Target, a DUF2249 domain-containing protein from Pseudomonadota: METLDVRGLPPPEPFERIMAALDVLPAGEALEVLIHREPFPLYDWLRERGWAWTAKREDFSGYEQFRLHIAAAGQTS

Starting binder, a 114-residue nanobody (VHH): QVQLQESGGGLVQAGGSLRLSCAASGSSLSLYVAGWYRQAPGKQREFVAISTGGSTKYAGSVKGRFTISRDNAKNTVYLQMNSLEPEDTAVYYCNVMNLYEEYWGQGTQVTVSA

Predicted starting complex, target first:
């Protein structure tokens, strides 16, 4: 499982990096992504392209982040 | 808020060419991944082309015939469509997106006659 941290990158680079990582993701593997805010538009984009995901908000002292796990839709259902 | 306005659609004979334009206002296109999608009657909207800061991607059915480009100074995205086929007939939509924002144009009709 590959972890991709896009926190702090200027748009549109976080989205570009996620797309690039998914393009090369081996069958049966998942991509973990760390981001600053919940990326609602990304969810529709993933669904349309056959990806499934889970998202978890994580709170720390003074900040929050979202941890996404993304895999091909047939993998987790 | 970003507003997108497509233009350049129309009726063309098979083998012809059209150039679509998508003018953005309200924000700089440099902050977004920009792309073109199309929807034929009775079908789902399908991906056509995407332009990122460093690369372009195309649907297999249009690769080699269509070229996406952008001019950030004019805040505009283009789709050059060559060797048009009747199967390319659709409403073409401009889209810009990042992780947190997504905007669509109203669409422009492209009709390719045999």
């Amino acid at each position: 499982m590959e972890t991709l941290d896009v926190r702090g990158l200027p748009p549109p680079e976080p989205f570009e990096r996620i797309m690039a990582a998914l393009d090369v993701l081996p069958a049966g593997e998942a991509l973990e992504v760390l981001i600053h805010r919940e990326p609602f538009p990304l969810y529709d984009w993933l669904r349309e392209r056959g990806w499934a995901w889970t998202a978890k908000r994580e709170d720390f002292s003074g900040y929050e982040q979202f941890r996404l796990h993304i895999a091909a839709a047939g993998q987790t259902s | 808020q970003v507003q997108l306005q497509e233009s350049g659609g129309g009726l063309v004979q098979a083998g012809g060419s059209l150039r679509l334009s998508c003018a953005a206002s309200g924000s700089s296109l440099s902050l977004y991944v920009a792309g073109w999608y199309r929807q034929a009657p009775g079908k789902q909207r399908e991906f056509v082309a995407i332009s990122t800061g460093g690369s372009t991607k195309y649907a297999g059915s249009v690769k080699g015939r269509f070229t996406i480009s952008r001019d950030n100074a004019k805040n505009t995205v283009y789709l050059q469509m060559n060797s048009l086929e009747p199967e390319d007939t659709a409403v073409y939509y401009c889209n810009v997106m990042n992780l947190y924002e997504e905007y669509w144009g109203q669409g422009t009709q492209v009709t390719v006659s045999a």

The site comprised a helical face of the target, including F15, E16, M19, D23, P41, D44, W45, E48 and R49, and neighbouring loops around P11–P12 and R37–P39. The nanobody approached it with all three CDRs and part of its framework. Every structure and binding outcome described here was predicted by computation, not measured.

Numbering is sequential along each chain and follows no antibody scheme. Residues belong to the binder unless identified as the target's. Each trial was built on and compared with the best design so far, called the parent.

Trial 1 made S30→Y and L31→K in CDR1 and Y100→M in CDR3. S30 and L31 only grazed target P11 and P12, while Y100 lay against target R37, E38 and P39. The set was expected to hurt binding badly and was dropped. No reliable pose emerged. Methionine may be a poor substitute for a flat ring on that loop, but the three mutations could not be separated.

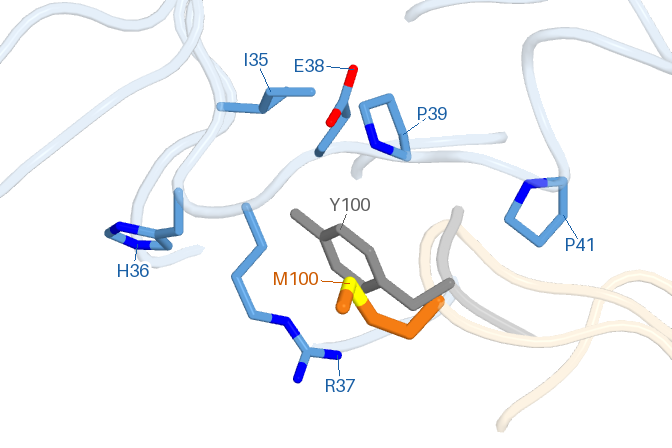
Y100→M overlaid on the parent's pose near target I35–P39 and P41, with the old side chain gray, the new one orange and target residues blue. Throughout, dashed lines are the polar contacts of just the one model drawn; the discussion ignores those that don't recur across predictions.

Trial 2 combined T52→V and S55→R in CDR2 with E102→R in CDR3. T52 rested on target E16 and M19, S55 had no steady partner, and E102 sat near the like charge of target D44. These mutations were expected to help, and all were carried forward. V52 added target P12 to the threonine's contacts, R55 formed a salt bridge with target E16 and touched A20, and R102 paired with target E48. Trading repulsion for attraction on an acidic surface plausibly contributed, although G53 lost a backbone hydrogen bond to target E16.

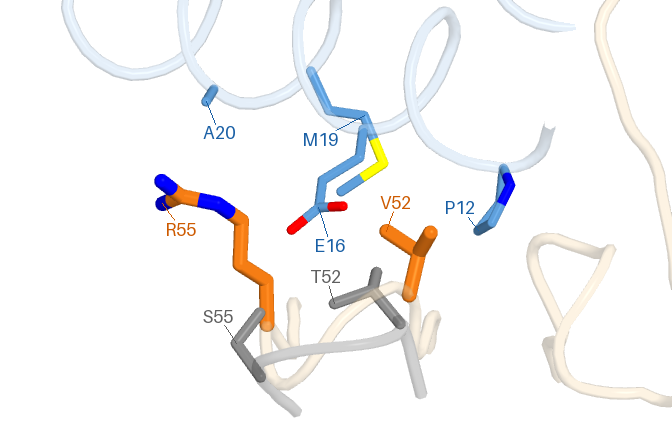
T52→V and S55→R with target P12, E16, M19 and A20.

Trial 3 tested Y32→I in CDR1 with V52→K. Y32 brushed target P12, and V52 sat against target P12, E16 and M19. The pair was expected to hurt severely, so the parent stood. The complex could not be modelled with confidence. A long, charged lysine may not fit the partly nonpolar space that held valine, though losing the ring at 32 could also have mattered.

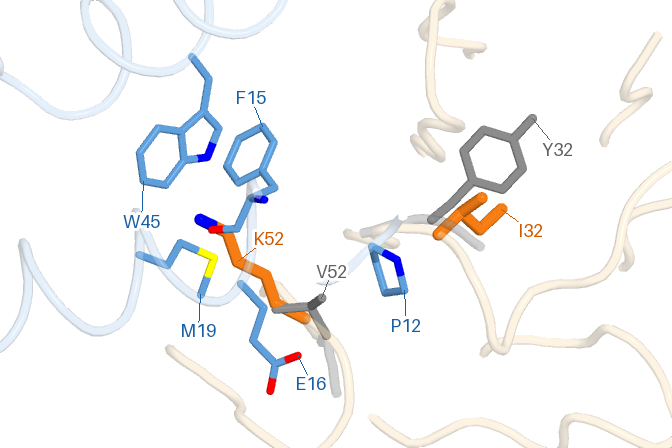
V52→K and Y32→I overlaid on the parent's pose, with target P12, F15, E16, M19 and W45.

Trial 4 made I50→F and K57→S in CDR2 and N98→S in CDR3. I50 touched target M19, K57 formed a salt bridge with target D23, and N98 skimmed target F15 and P41. Little change in binding was expected, and nothing was kept. F50 extended to target W45, S57 hydrogen-bonded to target R49, and R55 took over the bridge to target D23. The new contacts may simply have replaced the old.

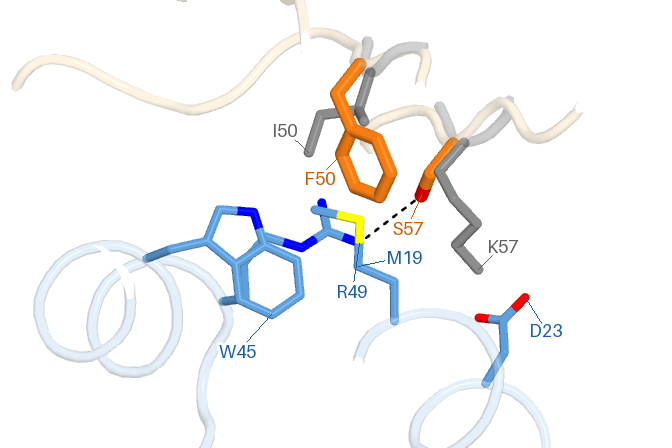
I50→F and K57→S with target M19, D23, W45 and R49.

Trial 5 introduced the conservative mutations Y32→F, I50→L and L99→I. Y32 lay at the edge of target P12 and I50 on target M19, while L99 in CDR3 occupied a hydrophobic pocket lined by target P14, F15, I35 and L42. Together they were expected to hurt, and they were discarded. Each new residue kept its predecessor's partners, and I99 also reached target P39, so the contacts did not explain the decline. Altered side-chain branching may have worsened the fit.

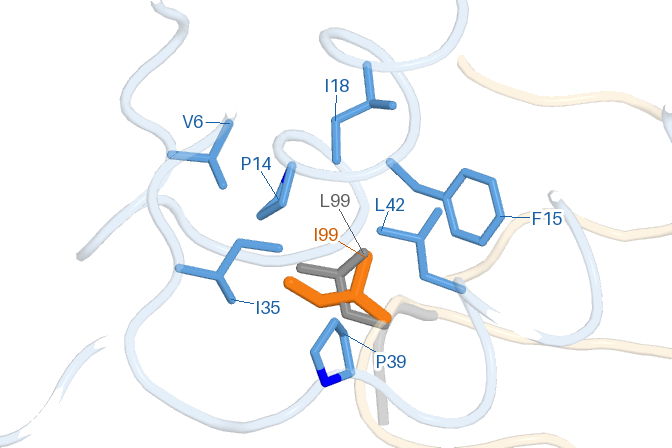
L99→I among target V6, P14, F15, I18, I35, P39 and L42.

Trial 6 paired V33→G in CDR1 with N98→S. V33 pressed on target F15, and N98 made only glancing contact with target F15 and P41. This pair was expected to help and gave the next parent. G33 scarcely reached target F15, but I50 and V52 now met that ring, with I50 leaving target M19, and L31 settled on target P11. Smaller side chains may have let the surrounding residues close in. N98→S had been part of neutral trial 4, which pointed toward the glycine without proving its role.

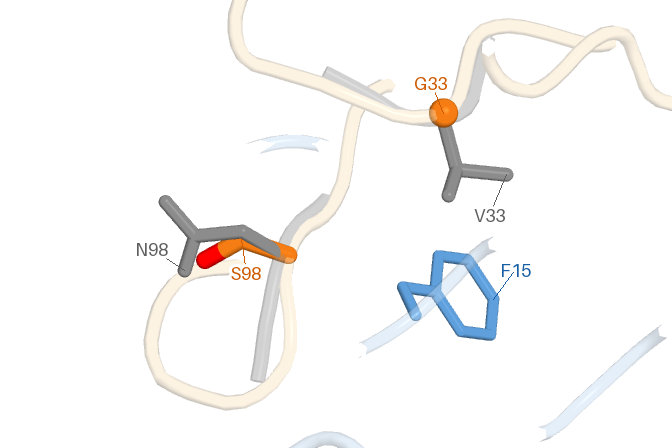
V33→G and N98→S with target F15.

In trial 7, S30→D came with G54→K in CDR2. S30 was on the fringe of target P11 and P12, and the backbone of G54 hydrogen-bonded to target E16. Binding was expected to stay about the same, and the parent remained. D30 was equally peripheral and K54 kept the backbone bond. Neither charge found a partner, which probably explained the lack of effect.

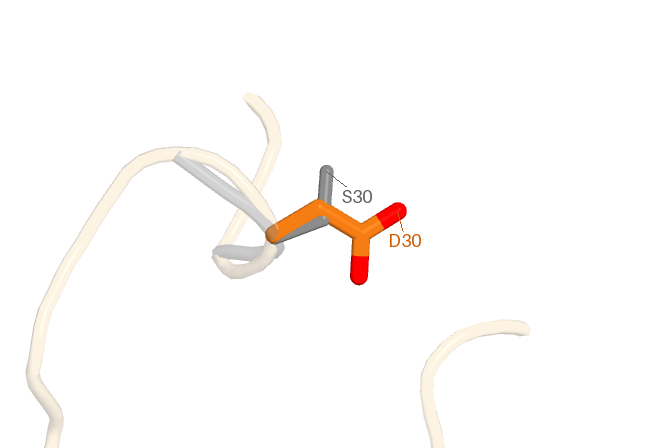
S30→D, with no target residue close enough to be drawn.

Trial 8 made K57→L, S98→D and Y100→A. K57 bridged to target D23 but also lay near the positive target R49. S98 grazed target P41, and Y100 covered target I35 and R37–P39. The combination was expected to hurt greatly and was rejected. L57 touched target M19 instead, D98 gained no charged partner, and A100 retained only target R37. Stripping the ring from that loop was a likely cost, consistent with trial 1, though the other mutations may have added to it.

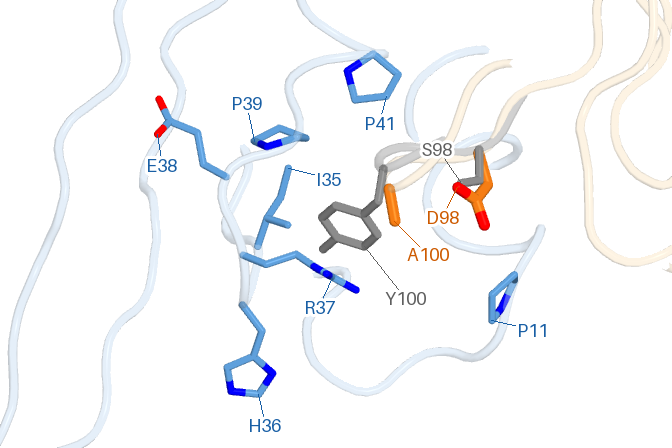
Y100→A and S98→D with target P11, I35–P39 and P41.

Trial 9 brought together L31→K, R55→S and Y100→F. L31 rested on target P11, R55 on target E16 and A20, and Y100 on target I35 and R37–P39. The set was expected neither to help nor to hurt, and it was not kept. K31 made only faint contact, S55 hydrogen-bonded to target E16, and F100 added target H36 to the tyrosine's partners. The hydroxyl at 100 thus seemed dispensable, and tolerance of L31→K here made it a less likely culprit in trial 1.

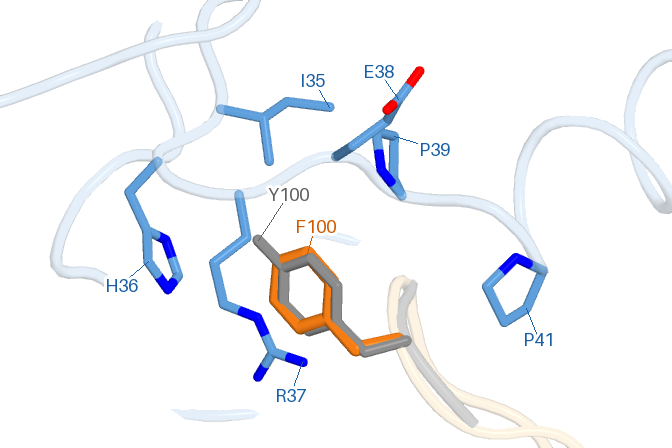
Y100→F with target I35–P39 and P41.

Trial 10 tried S30→N and V52→P. S30 still just reached target P11 and P12, whereas V52 was nestled among target P12, F15, E16 and M19. The mutations were expected to hurt substantially, leaving the parent in place. N30 stayed marginal, P52 lost target P12, and R55 shifted from target E16 to D23. These modest changes hardly accounted for so large a drop. Proline, with its constrained backbone and missing amide hydrogen, may have strained CDR2.

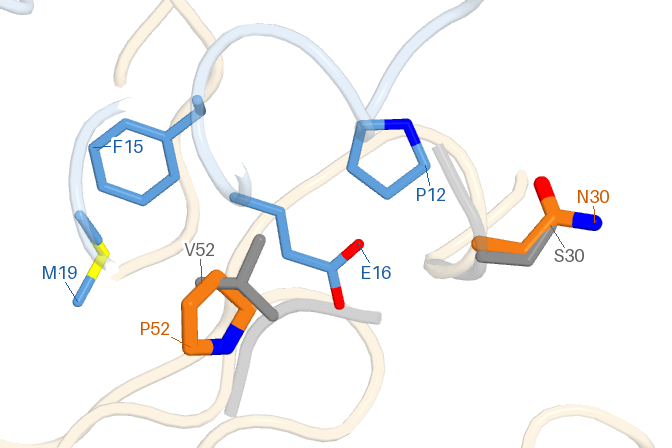
V52→P and S30→N with target P12, F15, E16 and M19.

Trial 11 combined Y32→D with L99→Y. Y32 had slight contact with target P12, and L99 filled the pocket formed by target P14, F15, I18, I35 and L42. Binding was expected to be badly hurt, and neither mutation survived. There was no dependable pose to inspect. Tyrosine was probably too bulky and polar for the pocket, although Y32 may have helped to support the binder's own loops.

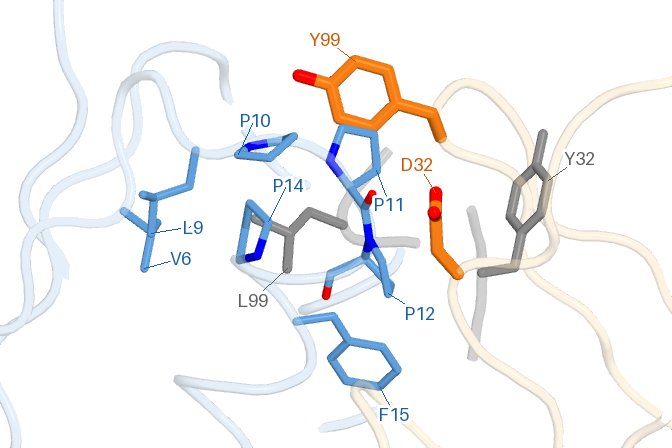
L99→Y and Y32→D overlaid on the parent's pose, with target V6, L9–P12, P14 and F15.

Trial 12 made L31→M and I50→F, at residues that touched target P11 and F15, respectively. No real difference was expected, so the parent was retained. M31 kept the leucine's contact, and F50 spread across target F15, M19 and W45. As in trial 4, there seemed to be room for a ring at 50, but broader contact brought no evident gain.

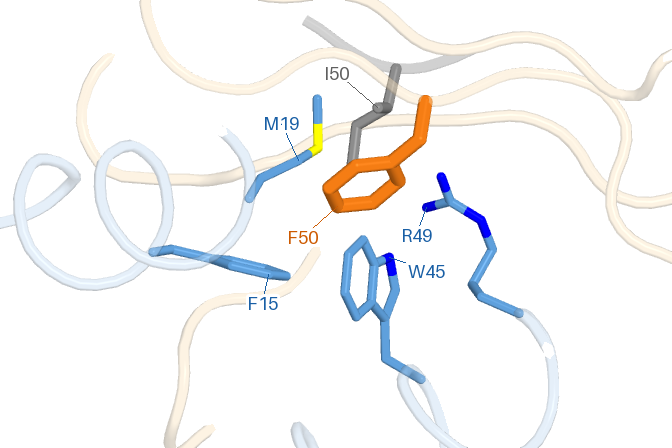
I50→F with target F15, M19, W45 and R49.

Trial 13 paired K57→S with Y100→F. K57 lay between the attraction of target D23 and the repulsion of target R49, and Y100 lay along target I35 and R37–P39. The two were expected to help, and both entered the parent. S57 hydrogen-bonded to target R49, R55 picked up the bridge to target D23, F100 gained target H36, and R102 touched target P41. Relieving the repulsion while keeping a partner for target D23 may have been the benefit. Each mutation had appeared in a neutral trial, so their value apparently depended on context.

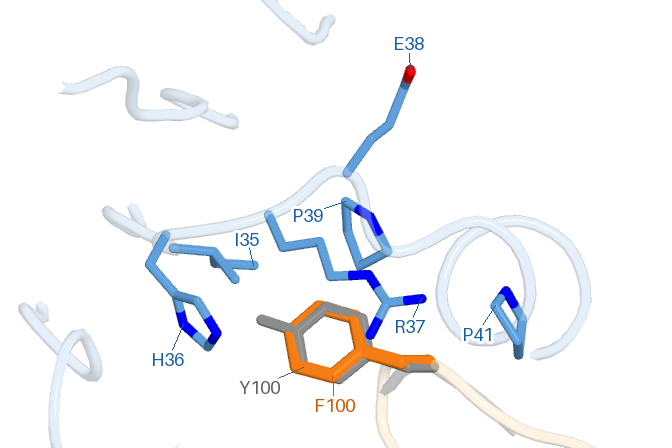
Y100→F beside target I35–P39 and P41.

Trial 14 tested G54→S and S57→D. G54 bonded through its backbone to target E16, and S57 hydrogen-bonded to target R49. The expected effect was negligible, and the parent was unchanged. S54 added a hydrogen bond to target E16, while D57 formed a salt bridge with target R49. Such bonds must compete with water, which may be why they brought no net benefit.

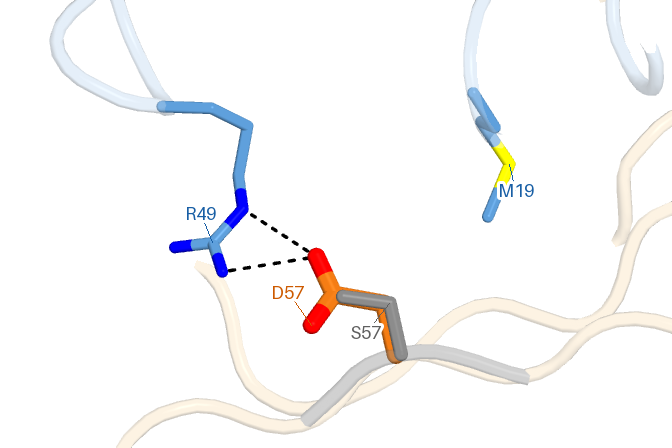
S57→D with target M19 and R49.

Trial 15 made R55→K and L99→R. R55 lay over target M19 and A20 and paired with target D23, and L99 sat in its pocket beside target F15. This was expected to hurt heavily and was abandoned. No credible pose was obtained. Since lysine preserved the charge at 55, where even serine had been tolerated, burying arginine in the nonpolar pocket was the likelier cause.

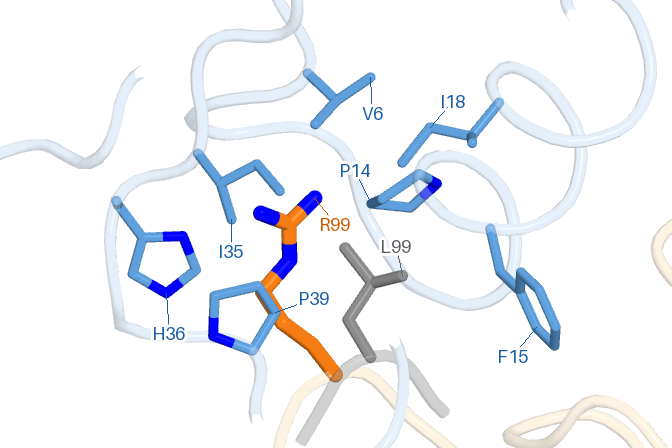
L99→R overlaid on the parent's pose, with target V6, P14, F15, I18, I35, H36 and P39.

Trial 16 introduced I50→N, G53→R in CDR2 and R102→Y. I50 contacted target F15 and M19, G53 lightly touched target P12 and E16, and R102 lay on target P41 and paired with target E48. The trio was expected to hurt sharply and was set aside. The binder's placement became uncertain. A polar group on a hydrophobic patch, crowding at 53 and a forfeited salt bridge were all possible causes.

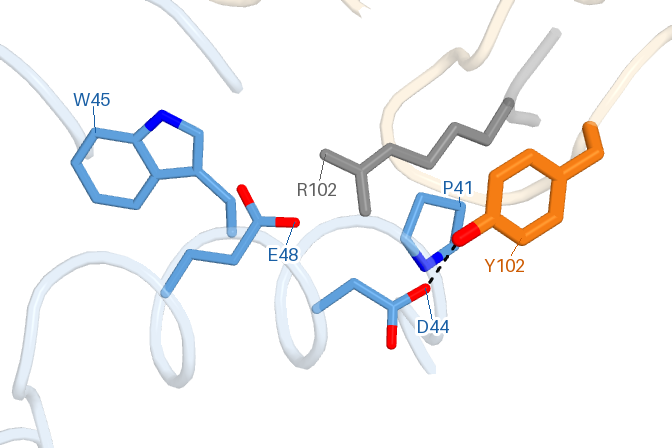
R102→Y with target P41, D44, W45 and E48.

Trial 17 combined I50→V with S98→R. I50 leaned on target F15 and M19, and S98 only brushed target P41. The pair was expected to hurt a great deal, so it was not adopted. Without a trustworthy pose, the cause remained open. Valine removed just one carbon, making the large, charged arginine beside the pocket-filling L99 the stronger suspect.

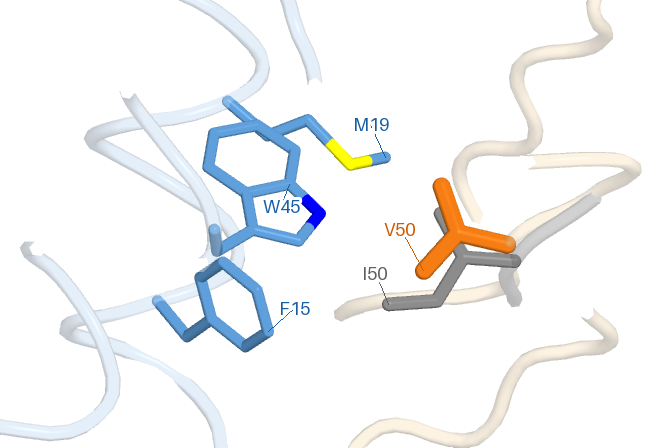
I50→V overlaid on the parent's pose, with target F15, M19 and W45.

Trial 18 made S30→Y and R55→V. S30 skirted target P11 and P12, and R55 covered target M19 and A20 while bridging to target D23. Binding was expected to be essentially unaffected, and the parent stayed. Y30 remained peripheral, and V55 lay against target E16, M19 and A20, perhaps offsetting the lost salt bridge with nonpolar contact. Tolerance of Y30 further implicated Y100→M in trial 1.

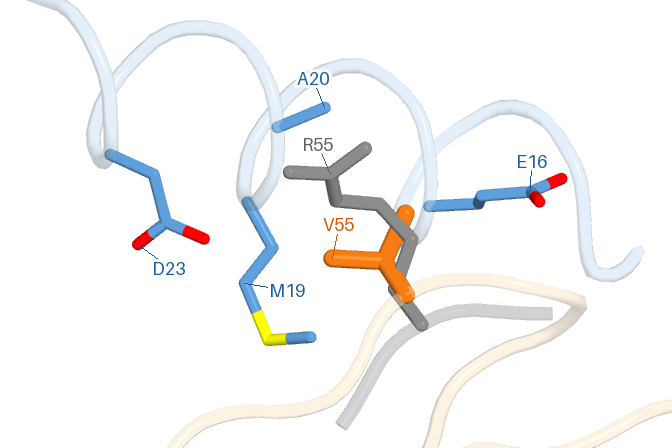
R55→V with target E16, M19, A20 and D23.

The best design came from trial 13 and carried V33→G, T52→V, S55→R, K57→S, N98→S, Y100→F and E102→R. It had a confidently modelled interface and was predicted to bind far better than the starting nanobody.

Final sequence: QVQLQESGGGLVQAGGSLRLSCAASGSSLSLYGAGWYRQAPGKQREFVAISVGGRTSYAGSVKGRFTISRDNAKNTVYLQMNSLEPEDTAVYYCNVMSLFERYWGQGTQVTVSA

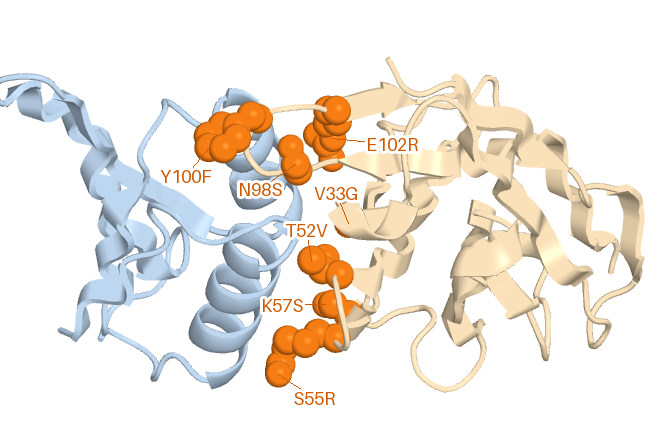
The final complex, with the target pale blue, the binder pale orange and side chains that differ from the start shown as orange spheres.

For this target, the predictions favor a hydrophobic centre. L99 fills the pocket of target P14, F15, I18, I35 and L42, and an aromatic ring at 100 covers target I35–P39. M97, never varied, lies on target F15, P41 and W45. Isoleucine or phenylalanine at 50 and valine at 52 meet target F15 and M19, with small residues favored at 33 and 98.

Around the rim, the models favor arginine at 102 facing target E48 and serine or aspartate at 57 facing target R49. Framework Y37 and F47 also contact target E48 and R49, respectively. Position 55 accepts arginine, serine or valine, and 30, 31 and 54 appear permissive. Changes to avoid, bearing in mind that each was tested alongside others, are replacing L99 or Y32, removing the ring at 100, placing lysine or proline at 52, adding charge at 98, and putting asparagine at 50 or arginine at 53.